The target is an ABM domain-containing protein from Bacteroidota.

Target sequence: MFVRIVKMSFEPSKIDIFLKNFNNSKEKIRNTSGCRLLELYRDKNEPSIFFTYSYWESERDLENYRNSDLFKSVWAKTKVLFNDKPVAWSVDKVDSLP

Starting minibinder sequence: MLKSIEIEVKGENDFYVNLKFDKVDEEKVVKAMEDIYLDYNDPEIVFMKYKDNHVIMEFSGIPAEEALEIIERFLRVLKAQ

Predicted complex (target, then binder):
Amino acid sequence: MFVRIVKMSFEPSKIDIFLKNFNNSKEKIRNTSGCRLLELYRDKNEPSIFFTYSYWESERDLENYRNSDLFKSVWAKTKVLFNDKPVAWSVDKVDSLP
Amino acid sequence: MLKSIEIEVKGENDFYVNLKFDKVDEEKVVKAMEDIYLDYNDPEIVFMKYKDNHVIMEFSGIPAEEALEIIERFLRVLKAQ
């Protein structure tokens, strides 16, 4: 199991569109095979910056999702709202303290 | 109406493009961008944004002829609306 982090920066006037789109798709994404967590974060100081934080059982599961019609349509609708390039990381959990 | 196409060569396969329009419908621009993004889903390779009748495109790792094909496809989809 690993973590996928995606940083997104939105045109300020498009943030509400993004939130509506995410709300409409979040359950379908969370129910994708191999997805174990999906969270959306907003930067405290820069309100146009958001992060998704998700758990995937394997890299193949993430790759299958990224090649799916669901991902392609959701991502295409999301990317047009950006004011800067998104950045993504696939990371292993090195340590965790409750 | 399209007024100008400015292309800055950043490297062999790296381009910065500014499409300037006299007037353009933002909703039609967004739909044309969505069409491109269905086939180019990595924003580190293809990134586009719209502001104030400008469409900015950033290509990274795209040969010149493919970048020109993407610009042509964008304009074609935009016009077809």
């Amino acid at each position: 199991m690993f973590v996928r982090i995606v940083k997104m920066s939105f045109e300020p006037s498009k943030i509400d569109i993004f939130l509506k789109n995410f709300n409409n798709s979040k359950e379908k994404i969370r129910n994708t095979s191999g997805c174990r967590l999906l969270e959306l974060y907003r930067d405290k100081n820069e309100p146009s910056i958001f992060f998704t934080y998700s758990y995937w059982e394997s890299e193949r599961d993430l790759e299958n999702y990224r090649n799916s019609d669901l991902f392609k349509s959701v991502w295409a609708k999301t990317k047009v709202l950006f004011n800067d390039k998104p950045v993504a990381w696939s990371v292993d959990k090195v340590d965790s303290l409750p | 109406m399209l007024k100008s196409i400015e292309i800055e060569v950043k490297g062999e396969n790296d381009f910065y493009v500014n499409l300037k329009f006299d007037k353009v419908d933002e909703e039609k621009v967004v739909k044309a961008m969505e069409d491109i993004y269905l086939d180019y889903n990595d924003p580190e390779i293809v990134f586009m944004k719209y502001k104030d009748n400008h469409v900015i495109m950033e290509f990274s790792g795209i040969p010149a002829e493919e970048a020109l094909e993407i610009i042509e496809r964008f304009l074609r989809v935009l016009k077809a609306q």

All structures and binding effects described here are computed predictions, not laboratory measurements.

Is it true that Y37Q, in the binder's first helix, leaves binding unaffected? No, predicted binding drops, and the starting design remains the incumbent, the best design so far. Y37 rests against the target's A76, K79 and V80, whereas the glutamine design has no reliable bound structure. A small polar side chain probably covers this largely nonpolar patch less well.

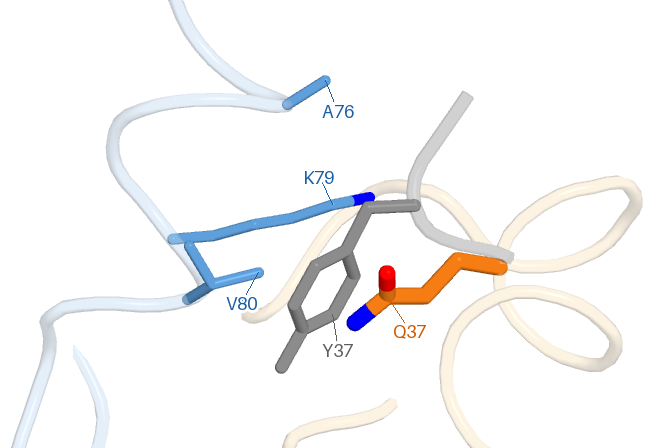
Y37Q beside target A76, K79 and V80, with the old side chain gray, the new one orange and target residues blue. Only one of the repeated predictions is pictured each time, with dashes for its possible hydrogen bonds; some don't hold up in repeat predictions, and the text doesn't count them.

How does the binder loop edit N41T rate? It is most likely beneficial: predicted binding improves, and this design becomes the incumbent. Threonine keeps asparagine's backbone hydrogen bonds to target W75 and K79 but gives up contact with target F71, while binder L38 leaves target A76. These contacts do not explain the gain, though a branched side chain may steady the loop.

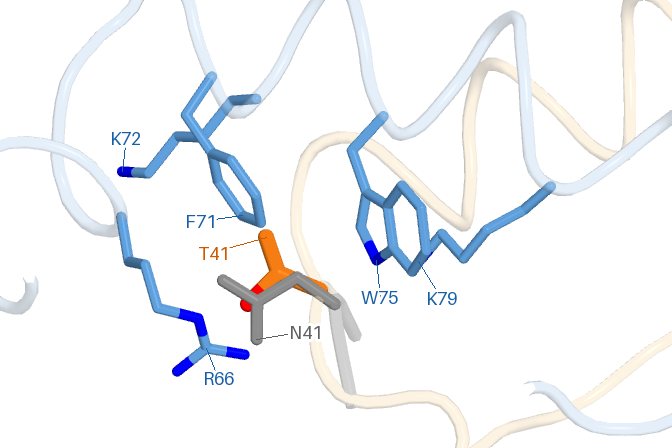
N41T with target R66, F71, K72, W75 and K79.

Does Y37F compromise recognition of the target? Yes, modelled recognition suffers, and the incumbent stays. Only a hydroxyl is removed, yet the ring that lay against target A76, K79 and V80 can no longer be placed with confidence. The hydroxyl may matter, although tyrosine's contacts do not show why.

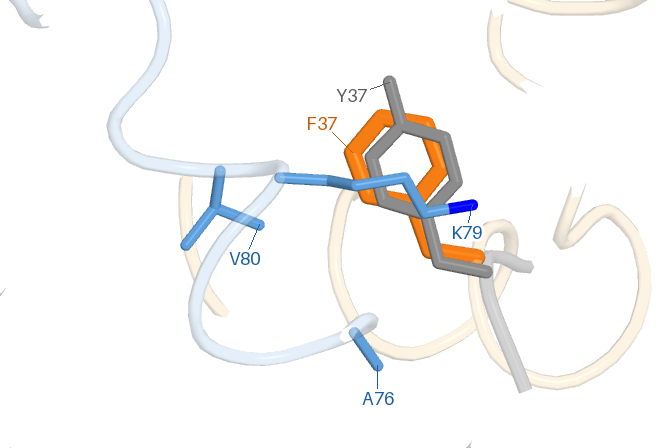
Y37F beside target A76, K79 and V80.

Could E34M and P43L together cost the binder some of its grip? No, the predicted grip tightens greatly, and both edits enter the incumbent. In the first helix, M34 lies against target K77 and V80, as glutamate did. In the loop, L43 keeps proline's contacts with target W75 and P86 and also reaches A88.

Binder L38 returns to target A76, and backbone hydrogen bonds form from binder T41 to target R66 and from binder D42 to target W75, while those from binder Y40 and T41 to target K79 disappear. Better hydrophobic coverage and a loop freed from proline are plausible causes, but neither edit can be credited alone.

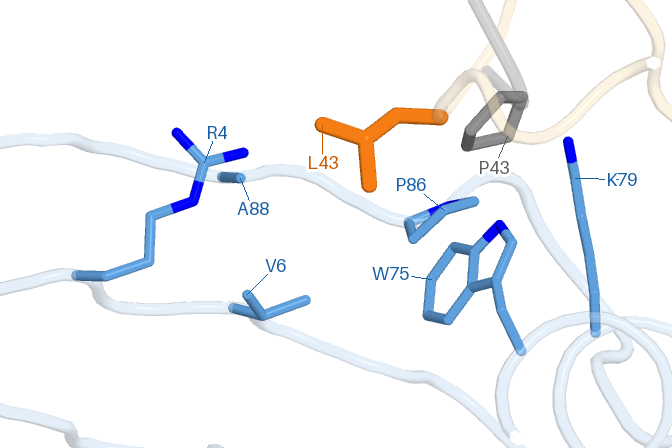
P43L among target R4, V6, W75, K79, P86 and A88.

Is it true that D42F with F47N makes no difference to binding? No, computed binding falls sharply, and neither edit is kept. In the incumbent's loop, D42 makes backbone hydrogen bonds to target W75 and K79 and a salt bridge with that lysine. F47, on the binder's third strand, lies along target F82, N83, D84 and K85. The edited design finds no dependable placement, perhaps from losing the charge, the strand's aromatic ring or both.

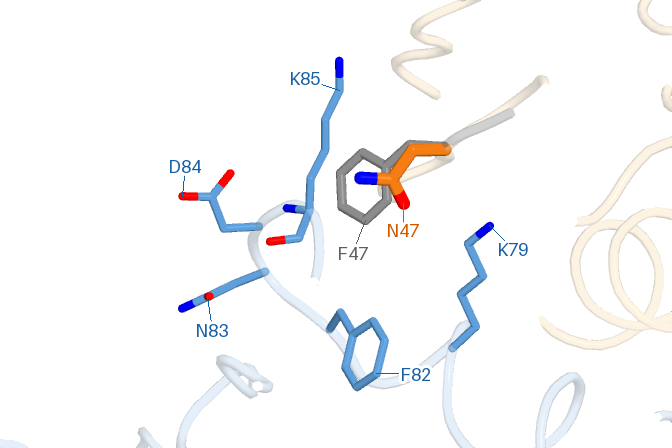
F47N laid onto the incumbent's pose, with target K79, F82, N83, D84 and K85.

How do L38K and L43P rate as a pair? They are most likely very harmful to predicted binding, so the incumbent stands. Binder L38 touches target A76 from the first helix, but lysine finds no lasting partner. Proline retains target W75 and P86 and loses A88. Backbone hydrogen bonds from binder T41 to target R66 and from binder D42 to target W75 and K79 also go, suggesting that the loop's improved fit is undone.

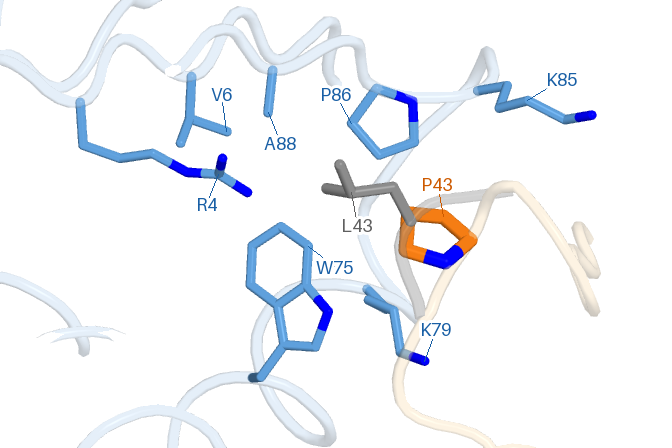
L43P among target R4, V6, W75, K79, K85, P86 and A88.

Do M33Y and D42V compromise recognition? Yes, severely in the prediction, and both are dropped. The incumbent's helix residue M33 meets target V80, while its D42 pairs with target K79; the new design cannot be reliably positioned. Tyrosine may crowd the helix contact, and valine cannot form a salt bridge, but their effects are not separable here.

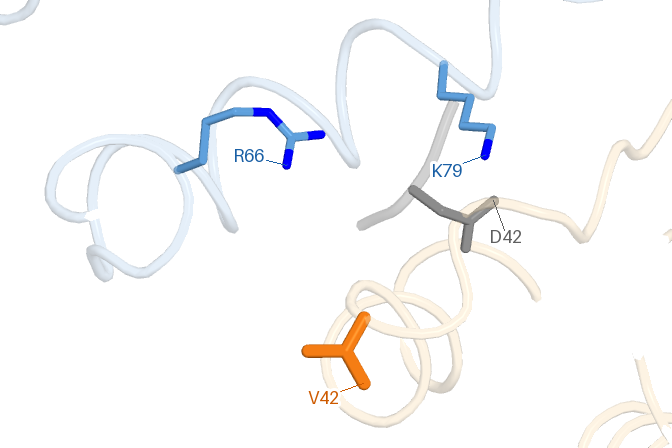
D42V laid onto the incumbent's pose, with target R66 and K79.

Could E26M with L43I loosen the binder's hold? Yes, the expected hold is far weaker, and the incumbent is unchanged. Binder E26, in the first helix, forms a salt bridge with target K14, and binder L43 fits against target W75, P86 and A88. No trustworthy complex emerges after the edits. Methionine removes a charge and isoleucine branches closer to the backbone than leucine, so either could be responsible.

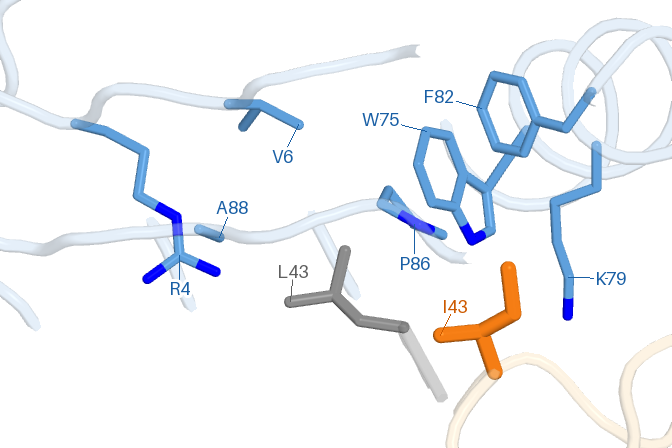
L43I among target R4, V6, W75, K79, F82, P86 and A88.

Is it true that binding is indifferent to T41P plus L43P? No, predicted binding drops steeply, and the pair is discarded. T41 has backbone hydrogen bonds to target R66 and W75 and, in this incumbent, touches target F71 and K72. P41 bonds to target W75 and K79 instead, P43 keeps only target P86, and binder D42 loses its backbone bonds to the target. Prolines restrict backbone geometry and probably distort this loop.

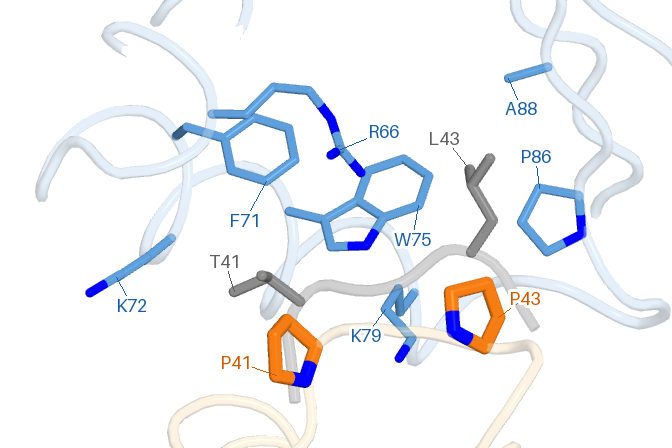
T41P and L43P with target R66, F71, K72, W75, K79, P86 and A88.

How does E58Q, on the binder's fourth strand, rate? It is most likely neutral: computed binding is about the same, and the incumbent keeps E58. Glutamate both touches target K85 and forms a salt bridge with it, while glutamine preserves only the touch. The charge pair seems to add little, as is common for salt bridges exposed to water.

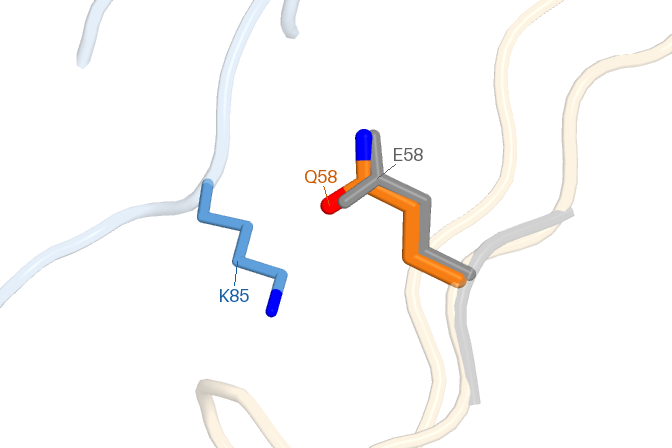
E58Q beside target K85.

Does combining T41K and D42M compromise recognition? Yes, modelled recognition is much poorer, and neither edit carries forward. The original residues engage target R66, F71, K72, W75 and K79, but their replacements make no persistent contact. Binder L43 also loses target P86 and A88, and a new salt bridge from binder E44 to target R66 does not compensate. A more positive loop plausibly suits this basic surface poorly.

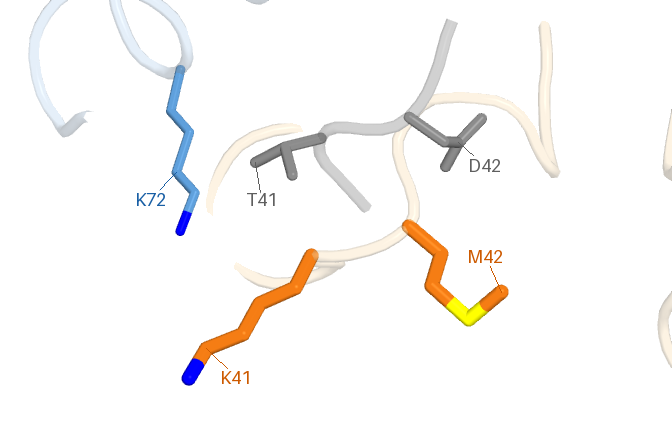
T41K and D42M near target K72, with the old binder laid onto the new pose.

Could E58D cost the binder some grip? No, the predicted grip stays about as before, and the incumbent is retained. The shorter aspartate keeps both the contact and the salt bridge with target K85, and binder E44 gains a backbone hydrogen bond to that lysine. Together with E58Q, this suggests a position tolerant of modest changes in length or charge.

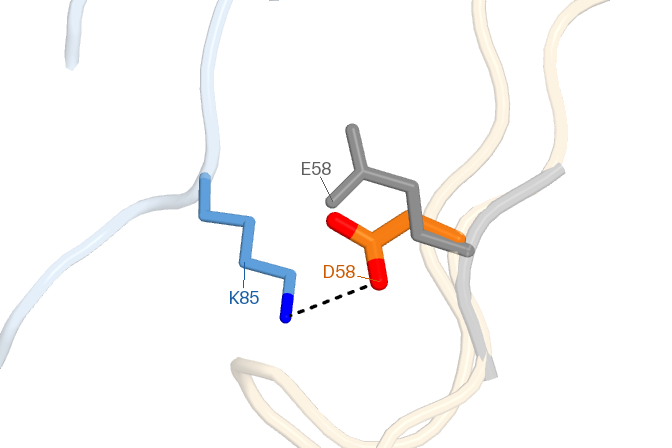
E58D beside target K85.

Is it true that T41Y and F47E leave binding as it is? No, expected binding is far weaker, so both are set aside. Binder T41 sits against target R66, F71, K72 and W75, and binder F47 covers the target loop from F82 to K85. The edited design has no convincing bound arrangement. Tyrosine may be too bulky, and glutamate may be a poor substitute for a ring, particularly near the target's acidic D84.

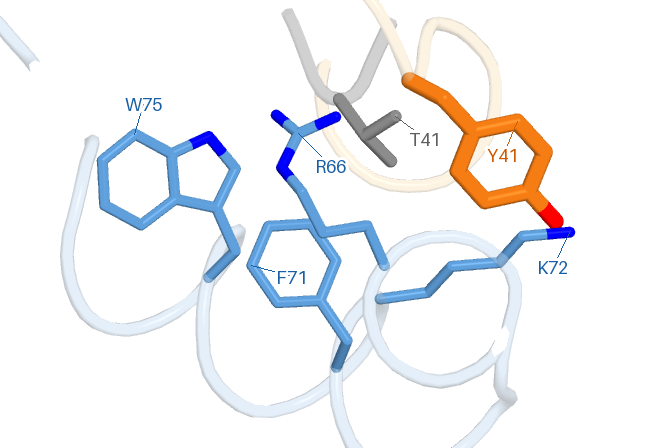
T41Y laid onto the incumbent's pose, with target R66, F71, K72 and W75.

How do V30L and F59Y rate together? They are most likely beneficial: predicted binding improves, and both join the incumbent. In the first helix, V30 rests on target V80, whereas leucine only grazes target K14 and V80. Binder position 59, on the fourth strand, has no consistent target contact before or after. Binder M34 gains target A76, hinting at a subtle helix adjustment, but the contacts do not establish which edit helps or why.

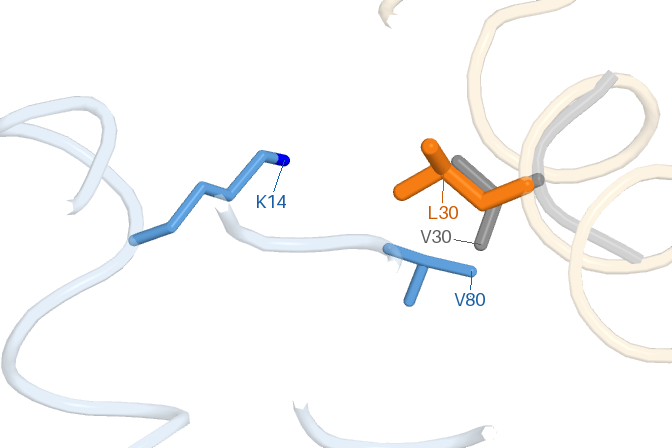
V30L with target K14 and V80.

Do L30K and Y37F compromise recognition of the target? Yes, computed recognition deteriorates greatly, and the incumbent holds. K30 touches target V80 but brings a positive charge near target K14, where leucine was neutral. F37 retains tyrosine's contacts with target A76, K79 and V80, while binder L43 loses a backbone hydrogen bond to target K79. Repulsion is plausible, but Y37F alone was already unfavorable, so both edits may contribute.

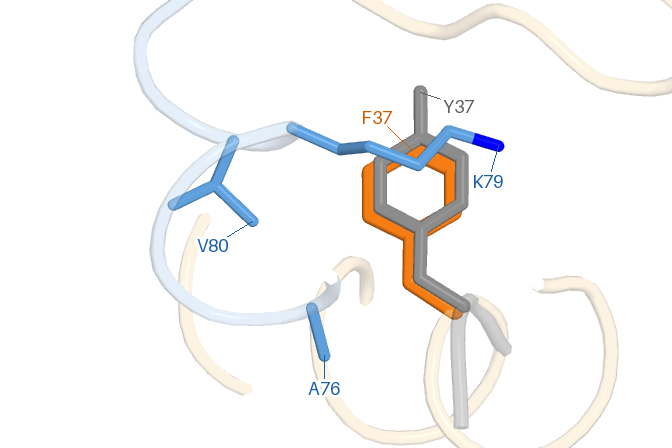
Y37F against target A76, K79 and V80.

Could M34E with Y37E weaken the binder's grip? Yes, the modelled grip loosens greatly, and the edits are not adopted. Binder M34 and Y37 jointly cover target A76, K77, K79 and V80, and with glutamates there the complex is no longer confidently predicted. Despite its lysines, this patch appears to favor nonpolar packing over added negative charge.

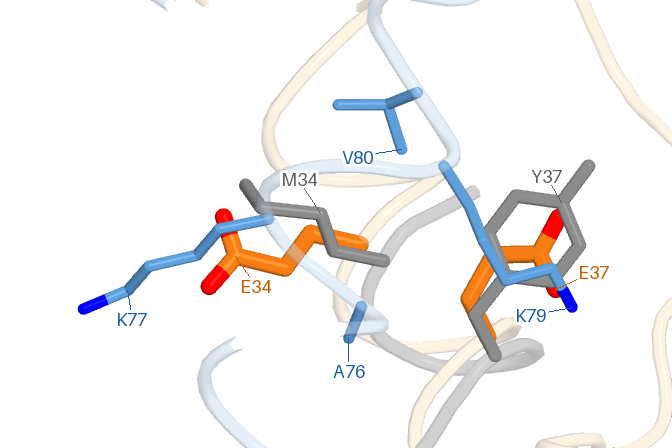
M34E and Y37E with target A76, K77, K79 and V80.

Is it true that M34E with Y37D leaves binding unaffected? No, predicted binding falls a long way, and the incumbent remains. The packing of binder M34 and Y37 around target A76 and V80 gives way to an uncertain placement. Aspartate is shorter still than glutamate and probably cannot replace the ring's surface, although M34E may share the blame.

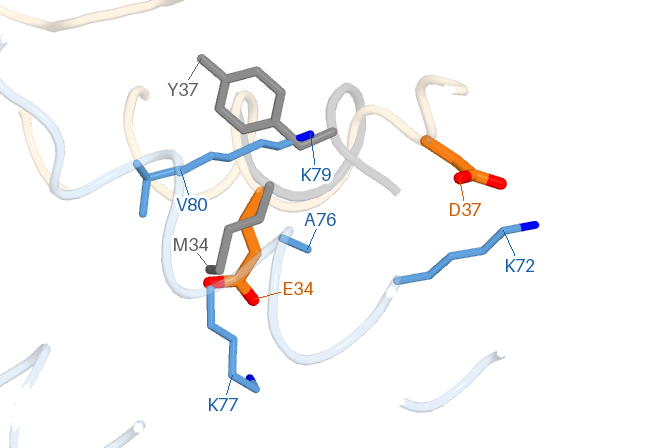
M34E and Y37D with target K72, A76, K77, K79 and V80.

The best design overall carries V30L, E34M, N41T, P43L and F59Y. It is predicted to bind far better than the starting design, with a confidently modelled interface.

Final sequence: MLKSIEIEVKGENDFYVNLKFDKVDEEKVLKAMMDIYLDYTDLEIVFMKYKDNHVIMEYSGIPAEEALEIIERFLRVLKAQ

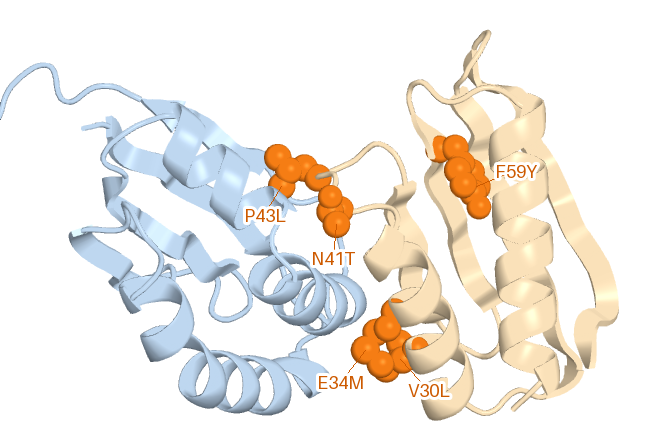
The whole final complex, with the target pale blue, the binder pale orange and side chains that differ from the start as orange spheres.

The predictions favor a binder helix that lays largely nonpolar side chains, M33, M34, Y37 and L38, across the target surface around A76 and V80. Tyrosine is preferred at binder position 37, even over phenylalanine. Nearby, the target's K14 faces an acidic E26 and an uncharged L30 on the binder.

In the binder loop, they favor a compact T41, an acidic D42 paired with target K79, and an L43 that reaches target W75, P86 and A88, all supported by backbone hydrogen bonds. On the binder strands, aromatic F47 lies against target F82, D84 and K85, while position 58 accepts glutamate, aspartate or glutamine.

The predictions disfavor binder designs with prolines at 41 and 43, lysine at 30, 38 or 41, acids at 34 and 37, nonpolar replacements for D42, or polar replacements for F47. Those warnings come from paired edits, so they apply most firmly to the combinations tried.